# Fitting a nanobody to a DUF6881 protein

The surface this nanobody covers spans strands, loops and a short helical stretch, mixing hydrophobic side chains with acidic ones and exposed backbone. It belongs to a DUF6881 domain-containing protein from Pseudomonadota, which the binder meets mainly through its CDR2 and CDR3 loops.

Target sequence: MIAIDVAWKHAFDTEPVRLVSVLDRDRYEVRKLEFFRDGRVGFADETRSSQGTALGTVPVPSLVEINEDPEFDAQETTLEMFDTLWSCHVAPIDNLDQA

Starting nanobody: QVQLVESGGGLVQPGGSLRLSCAASGFSISSDEFKLMGWFRQAPGQGLEAVAAIYTRSGKTYYADSVKGRFTISRDNSKNTLYLQMNSLRAEDTAVYYCAANKNKLKTDPGSYDYWGQGTLVTVSS

Computed backbone of the complex, before any changes:
């Protein structure tokens, strides 16, 4: 698995300005953090998500392809850095957490 | 006002072919405004499934594993129209097919697509 960190330059109030993702070997998202202009953070994994954030349904393009569009600035990061961000923003699942 | 209108659905026998069209208005499909366009489908009692997508800048395409080699997404910029050519159709391809457009190439879940057509029914049955 790899992790990517993407800045998205836009003027929308309702879209993330930064997307940080863990990708499997086929480049599908398995965990994701979205950072919004107002400071809100969205998350998703295979079992749960915050409102307005969900895992993508197609493979994520290569970093080169993402960066061809000047709206985006994508770079590879580490799984360790992703896990640090995740733990800061996503509460652990408790054993008592029933629907 | 952005509008997407699907056509070309219908009844077809297994092994047959259909071509779906998605006529766009209110934007140019060759513009840089929508980064991703795609086809989704929903079978009775099922959730939405991503079928095919095209990245508008690069022209690069994606297909669900269930349709690879049988379906082809394409576009005709002069007609402002997105297509889905469906060959070797199977009973499991029966669904309502939706065309959709997305301003973001990195948020590709169905809820992140900004505009949707009304859908066209495809039935594959003997």
């Amino acid at each position: 698995m790899i992790a990517i960190d993407v800045a998205w330059k836009h003027a929308f109030d309702t879209e993330p300005v930064r997307l940080v993702s863990v990708l499997d070997r086929d480049r599908y998202e398995v965990r994701k953090l979205e950072f919004f202009r107002d400071g809100r953070v969205g998350f998703a994994d295979e079992t749960r998500s915050s409102q307005g954030t969900a895992l993508g349904t197609v493979p994520v393009p290569s970093l080169v392809e993402i960066n061809e569009d000047p709206e985006f600035d994508a770079q590879e990061t580490t799984l360790e850095m992703f896990d640090t961000l995740w733990s800061c923003h996503v509460a652990p699942i408790d054993n008592l957490d029933q629907a | 006002q952005v509008q997407l209108v699907e056509s070309g659905g219908g009844l077809v026998q297994p092994g047959g072919s259909l071509r779906l069209s998605c006529a766009a208005s209110g934007f140019s499909i060759s513009s840089d405004e929508f980064k991703l366009m795609g086809w989704f489908r929903q079978a009775p009692g099922q959730g939405l499934e991503a079928v095919a997508a095209i990245y508008t800048r690069s022209g690069k395409t994606y297909y669900a594993d269930s349709v690879k080699g049988r379906f082809t997404i394409s576009r005709d910029n002069s007609k402002n129209t997105l297509y889905l050519q469906m060959n070797s159709l199977r009973a499991e391809d029966t669904a309502v097919y939706y065309c959709a457009a997305n301003k973001n190439k990195l948020k590709t879940d169905p809820g992140s697509y900004d505009y949707w057509g009304q859908g066209t029914l495809v039935t594959v049955s003997s």

Structures and outcomes alike are computed: a prediction, not an experiment, settles each comparison. Every variant makes one substitution in the template, meaning the best binder so far. Numbering runs sequentially along each chain and follows no antibody scheme.

## CDR3 across the target's strands and loops

Variant p.Thr108Tyr shows a large predicted loss in affinity. In the starting binder, Thr108 hydrogen bonds with target Thr57 and rests against target Val58. With tyrosine there, the nanobody cannot be placed reliably, so its new contacts are unknown. The ring is probably too bulky for a position so close to the target's backbone.

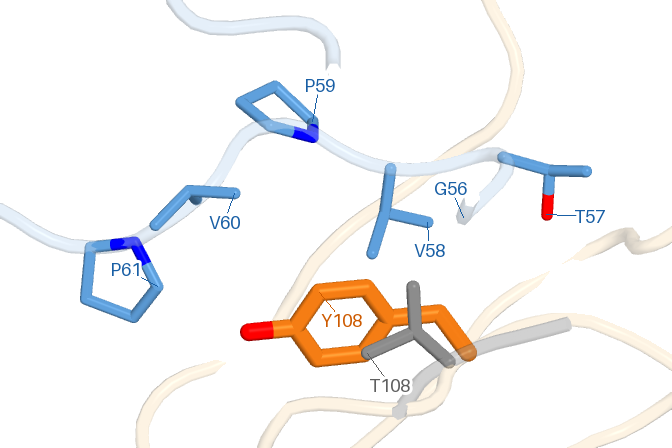
The p.Thr108Tyr site beside target Thr57 and Val58, with the old side chain gray, the new one orange and target residues blue. Dashes in these pictures mark polar contacts in a single prediction; the text goes by what most predictions agree on, which may be fewer bonds.

The binder bearing p.Lys107Gly is predicted to engage the target far less tightly than the template does. Its original lysine lies against target Pro16, forms a salt bridge with Glu34 and hydrogen bonds to the backbone of Gly52. Glycine offers neither reach nor charge, and the variant has no dependable modelled position on the target.

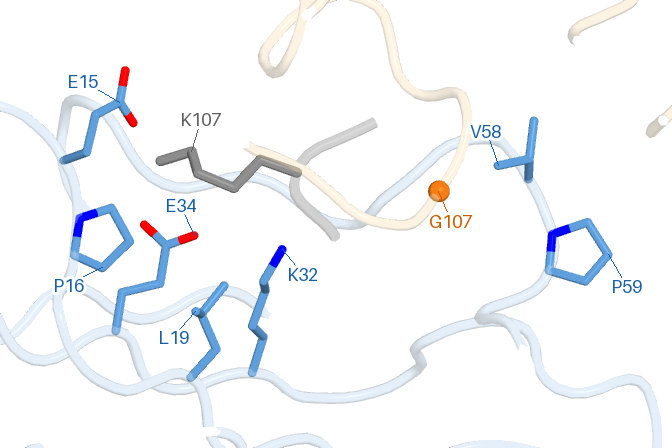
Substitution p.Lys107Gly, laid onto the earlier design's pose, near target Glu15, Pro16 and Glu34.

Judged against the template, p.Leu106Gln confers greatly diminished predicted binding. Binder Leu106 nestles among target Val6, Ile66 and Phe72 while its backbone hydrogen bonds to target Lys32. Glutamine keeps only the Val6 contact, suggesting that a polar amide is poorly suited to this hydrophobic patch.

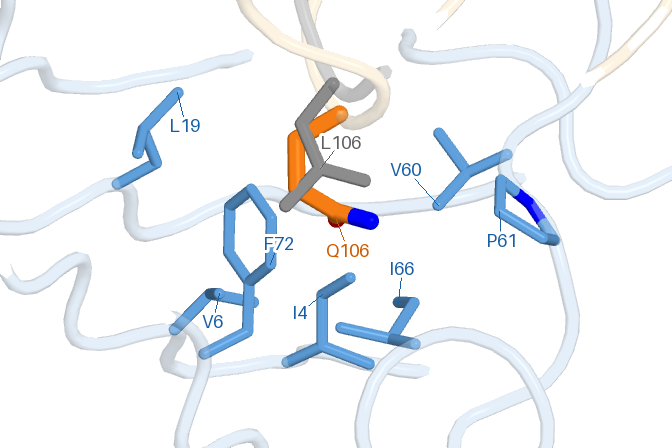
Substitution p.Leu106Gln among target Val6, Ile66 and Phe72.

Variant p.Asn104His brings a predicted gain in affinity and becomes the template. Like asparagine, histidine sits against target Trp8, but it adds a hydrogen bond to target Glu15. The ring plausibly serves both an aromatic and an acidic neighbor, outweighing the loss of the backbone bond from binder Leu106 to target Lys32.

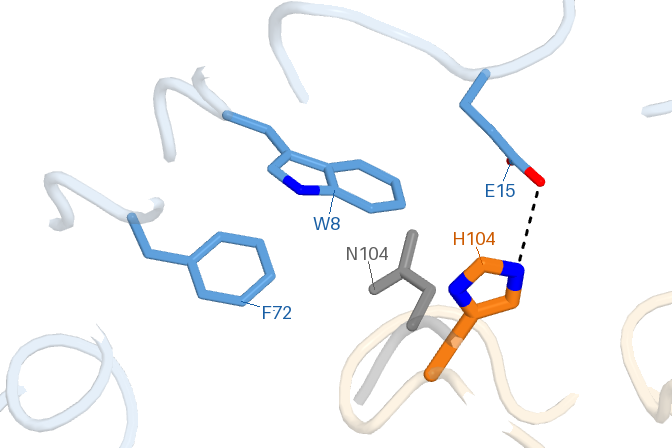
Substitution p.Asn104His beside target Trp8, Glu15 and Phe72.

## Around the target's helix and the loop before it

With p.Lys105Arg, the binder is expected to hold the target less tightly than the template does. Binder Lys105 touches target Ile66 and Phe72 and hydrogen bonds to the backbone of Glu65 and Ile66. Arginine trades all of this for contact with target Pro61. Positive charge alone does not seem to be what this site needs.

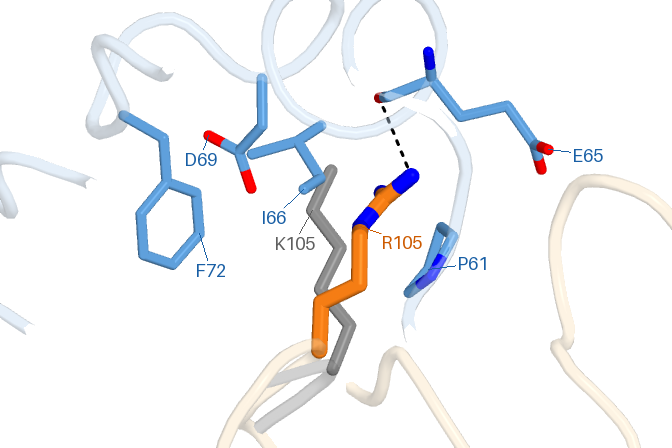
Substitution p.Lys105Arg near target Pro61, Glu65, Ile66 and Phe72.

Compared with the template, p.Lys60Val leaves predicted binding about the same and is not carried forward. This CDR2 lysine forms a salt bridge with target Glu65, which valine only grazes. Binder Lys105 also loses its bond to the target's Ile66 backbone. New hydrogen bonds may compensate, linking binder Ser58 to target Glu65 and the binder's Leu106 backbone to target Lys32.

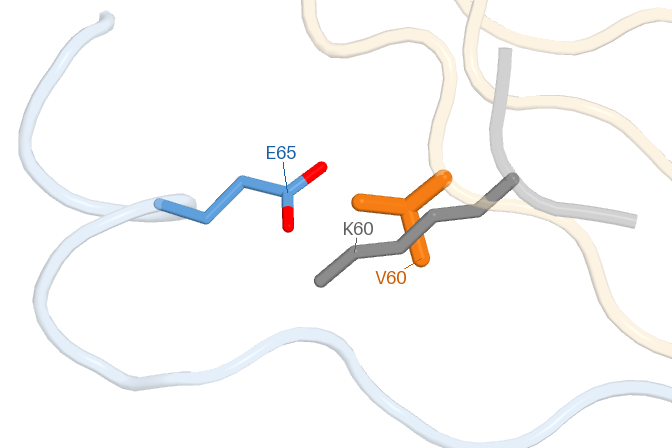
Substitution p.Lys60Val opposite target Glu65.

For p.Asp109Asn, the computed result is a large loss in affinity. Both the old and new CDR3 side chains lie against target Ala54, so the contacts do not explain the drop. The negative charge might help organize the binder's own loop, but that is conjecture.

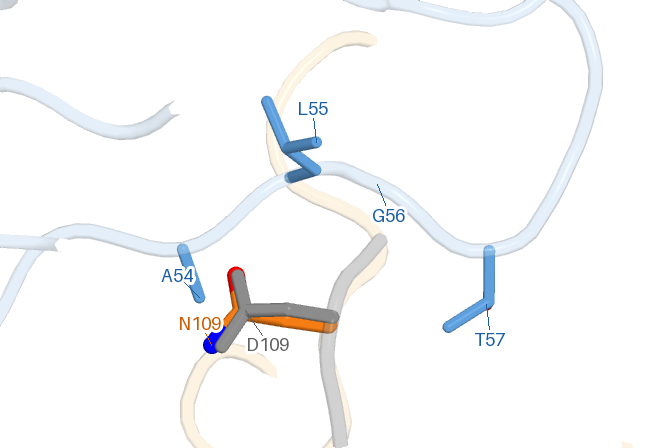
Substitution p.Asp109Asn alongside the target loop from Ala54 to Thr57.

The binder carrying p.Leu106Thr is modelled as engaging less tightly than the template. Threonine keeps target Ile66 and picks up Val60, but gives up Val6 and Phe72, probably because it is too short to span the patch. Other contacts shift in both directions: binder Lys35 gains a salt bridge with target Glu71, for example, while binder Lys107 loses the one it makes with target Glu15 in the template.

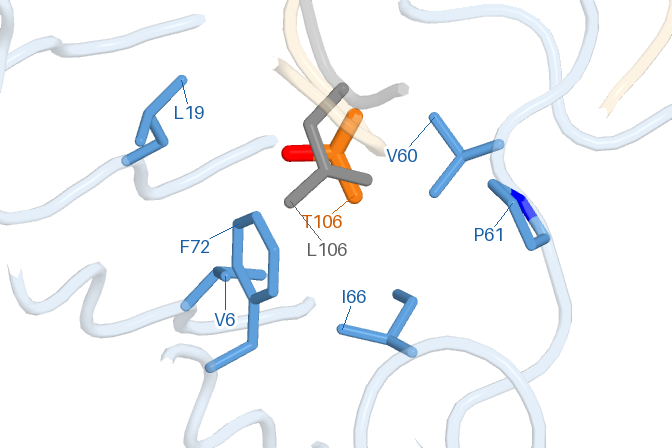
Substitution p.Leu106Thr among target Val6, Val60, Ile66 and Phe72.

Judged against the template, p.Lys105Leu confers improved predicted binding and is carried forward with His104. Leucine gives up lysine's hydrogen bonds to the target helix, keeps target Ile66 and Phe72, and adds Pro61. The binder's Leu106 backbone also regains target Lys32, and binder Lys107 meets target Trp8. Together with the arginine result, this suggests that lysine's hydrocarbon stem matters more here than its charged tip.

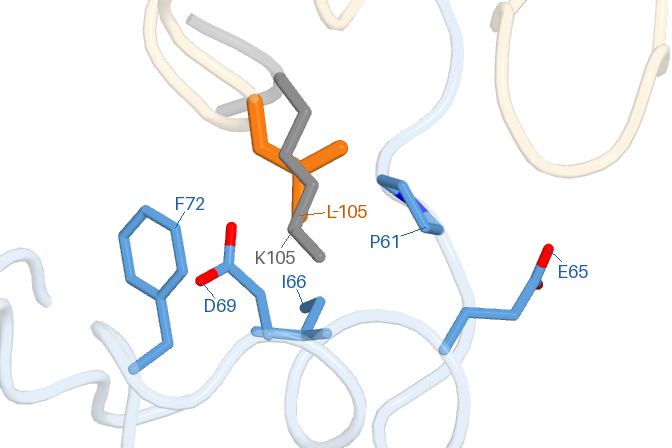
Substitution p.Lys105Leu beside target Pro61, Ile66 and Phe72.

## Beside the target's prolines

Variant p.Tyr62Arg shows a steep fall in predicted affinity. In CDR2, Tyr62 lies across target Val58 and Pro59, and arginine touches the same residues. The contacts alone leave the result unexplained, though a flat aromatic ring may cover this nonpolar stretch better than a flexible, charged chain.

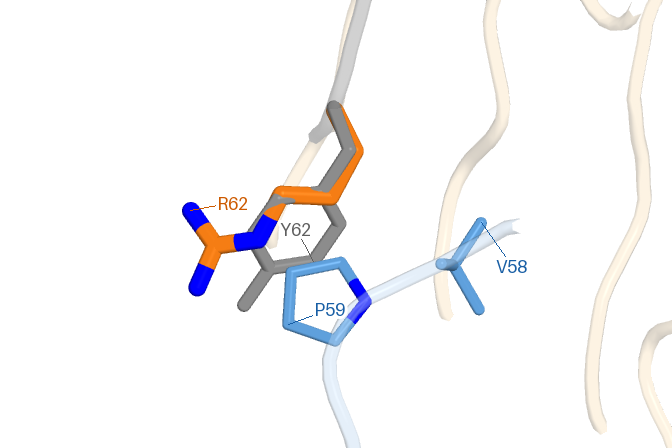
Substitution p.Tyr62Arg against target Val58 and Pro59.

The binder bearing p.Lys107Arg is predicted to engage the target more tightly, and it becomes the template. Arginine retains lysine's salt bridges with target Glu15 and Glu34 and its contact with Pro16. It lets go of target Trp8 but adds a hydrogen bond to the Gly52 backbone, while binder Thr108 gains a backbone-to-backbone bond with target Thr57. The broad guanidinium group likely reaches these scattered partners more easily than lysine's amine.

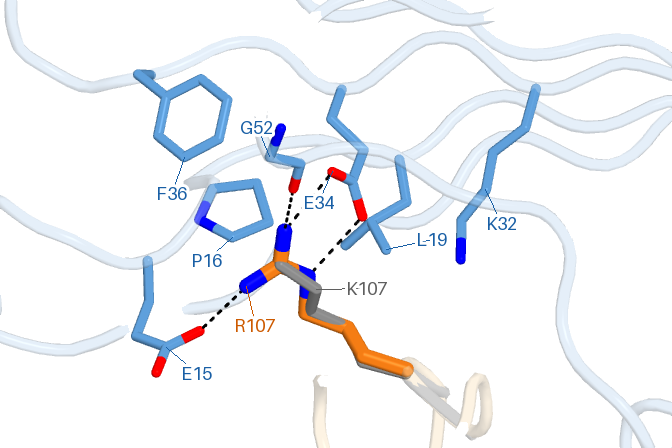
Substitution p.Lys107Arg among target Glu15, Pro16, Glu34 and Gly52.

Relative to this template, p.Arg107Gly sharply diminishes predicted binding. The salt bridges and the contacts with target Pro16 and Gly52 disappear, leaving only a faint brush with target Lys32. Binder His104 swaps target Glu15 for Glu71, and binder Leu105 loses target Phe72. The long basic side chain thus appears to steady its neighbors too.

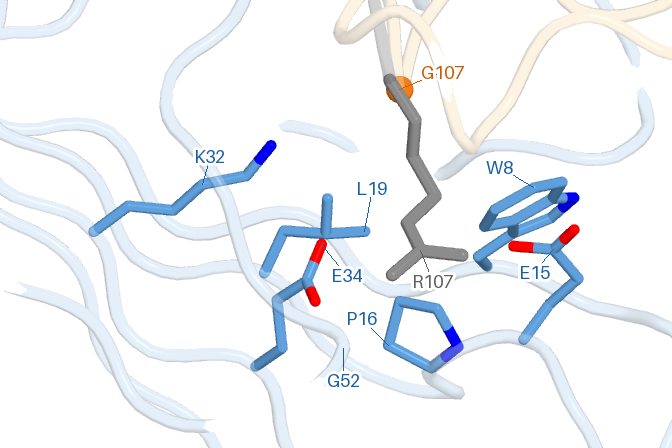
Substitution p.Arg107Gly near target Glu15, Pro16, Lys32 and Glu34.

## The flanks of CDR3

Variant p.His104Asn, a return to the starting residue, gives a large predicted loss in affinity. Asparagine still meets target Trp8 but neither touches nor hydrogen bonds to target Glu15. Among other shifts, binder Asp114 now lies near that like-charged glutamate, and binder Thr108 loses its backbone pairing with target Thr57. The comparison favors histidine in both directions, pointing to its Glu15 contact as the likely reason.

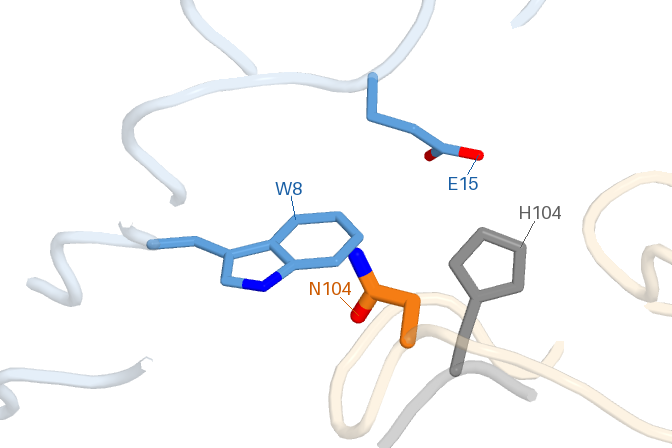
Substitution p.His104Asn beside target Trp8 and Glu15.

With p.Tyr113Phe, the binder is expected to engage far less tightly than the template. Neither residue makes lasting contact with the target, and the only contact lost is between Ala50 in the binder's framework and target Thr57. That hardly explains so large an effect. The tyrosine hydroxyl may support the shape of CDR3 from within.

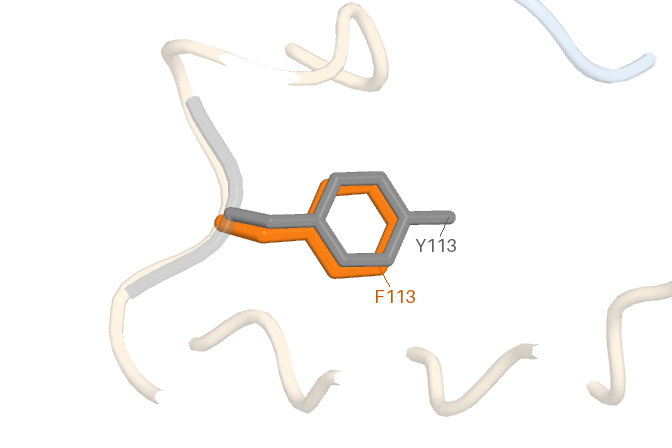
Substitution p.Tyr113Phe, with no target residue near enough to be drawn.

## Along the target loop from Thr57 to Pro61

Judged against the template, p.Tyr55Met confers diminished predicted binding. This CDR2 tyrosine leans on target Val58 and Pro61 and hydrogen bonds to the backbone of Pro59. Methionine keeps only Pro61, and the backbone pairing of binder Thr108 with target Thr57 also goes. Tyrosine seems to suit this loop by offering both a ring and a hydroxyl.

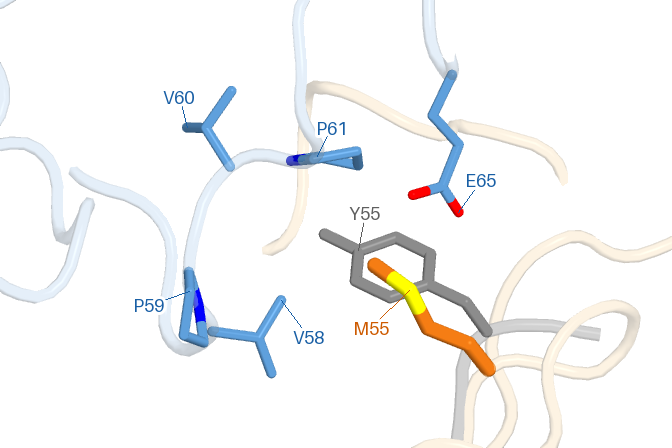
Substitution p.Tyr55Met next to target Val58, Pro59 and Pro61.

Variant p.Thr108Leu registers a loss in computed affinity. Leucine preserves the bonds from its own backbone to target Thr57, keeps target Val58 and adds Val60, while binder Arg107 picks up target Trp8. It cannot, however, replace the bond from threonine's hydroxyl to the target's Thr57 backbone. Together with the tyrosine variant, this argues for a small hydrogen-bonding side chain.

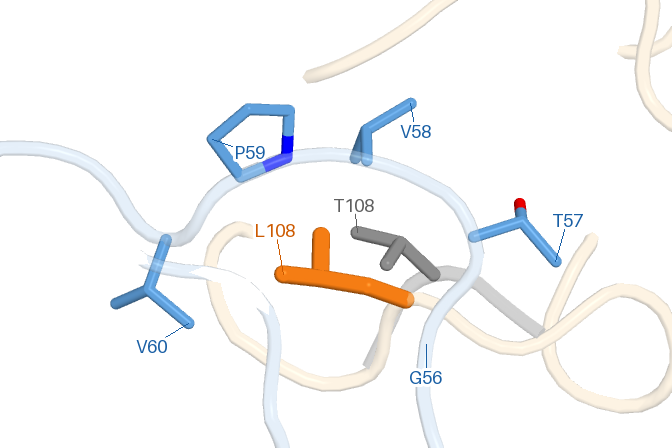
Substitution p.Thr108Leu alongside target Thr57, Val58 and Val60.

## The middle of CDR3 over the target's strands

The binder bearing p.Arg107Pro is predicted to engage far less tightly than the template. No trustworthy arrangement of the complex emerges, so proline's contacts cannot be read. It lacks the charge to pair with target Glu15 and Glu34 and may also distort the loop. Since flexible glycine fares badly too, the missing basic side chain is the simplest shared explanation.

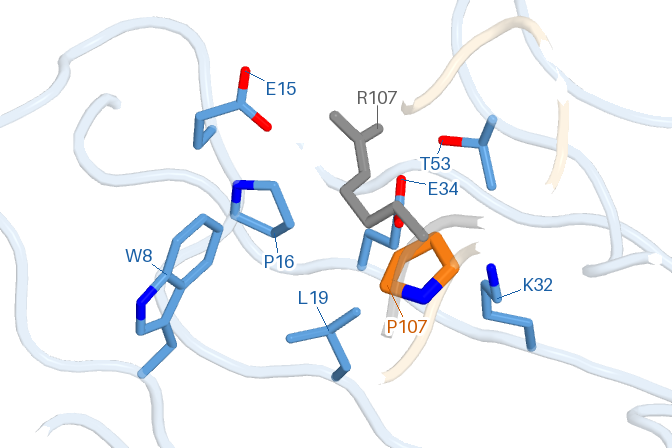
Substitution p.Arg107Pro near target Glu15, Pro16 and Glu34.

Set against the current template, p.Leu106Gln again greatly diminishes predicted binding. This time glutamine keeps leucine's contacts with target Val6, Ile66, Phe72 and Lys32, although binder Leu105 loses target Pro61 and binder Thr108 loses its backbone pairing with target Thr57. The likely cost in both backgrounds is placing an amide among nonpolar groups that cannot replace its bonds to water.

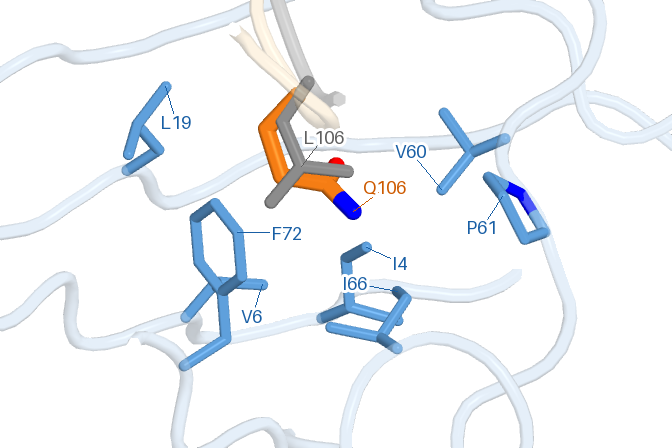
Substitution p.Leu106Gln surrounded by target Val6, Leu19, Ile66 and Phe72.

## The whole interface

The best design combines p.Asn104His, p.Lys105Leu and p.Lys107Arg, all in CDR3. It is predicted to bind far better than the starting nanobody, and its interface is modelled with confidence.

Final nanobody: QVQLVESGGGLVQPGGSLRLSCAASGFSISSDEFKLMGWFRQAPGQGLEAVAAIYTRSGKTYYADSVKGRFTISRDNSKNTLYLQMNSLRAEDTAVYYCAANKHLLRTDPGSYDYWGQGTLVTVSS

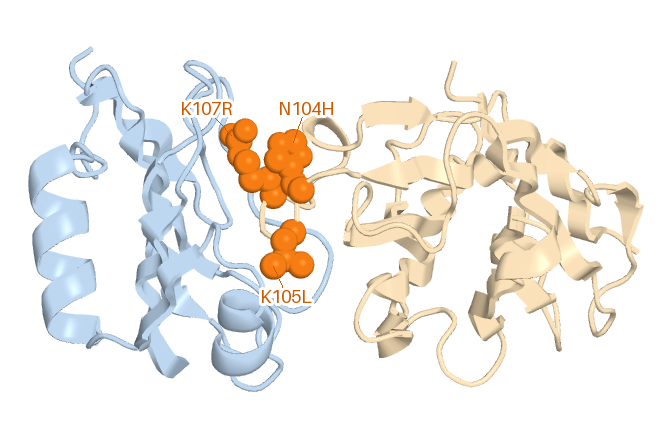
The final complex, with the target pale blue, the binder pale orange and side chains that differ from the start as orange spheres.

The predictions favor a CDR3 that matches the target's chemistry patch by patch. Leucines at binder positions 105 and 106 cover the hydrophobic surface formed by target Val6, Pro61, Ile66 and Phe72. Binder His104 links target Trp8 and Glu15, while a long basic residue at 107, preferably arginine, pairs with target Glu15 and Glu34. Along the target loop from Thr57 to Pro61, the preferred binder residues are a small, hydroxyl-bearing threonine at 108 and tyrosines at 55 and 62.

On the binder, the predictions discourage polar residues at 106, charged ones at 105, glycine or proline at 107, and extra bulk at 108. They also favor keeping Asp109 and Tyr113, where even conservative substitutions are costly for reasons the contacts do not reveal. By contrast, the salt bridge made by binder Lys60 appears dispensable.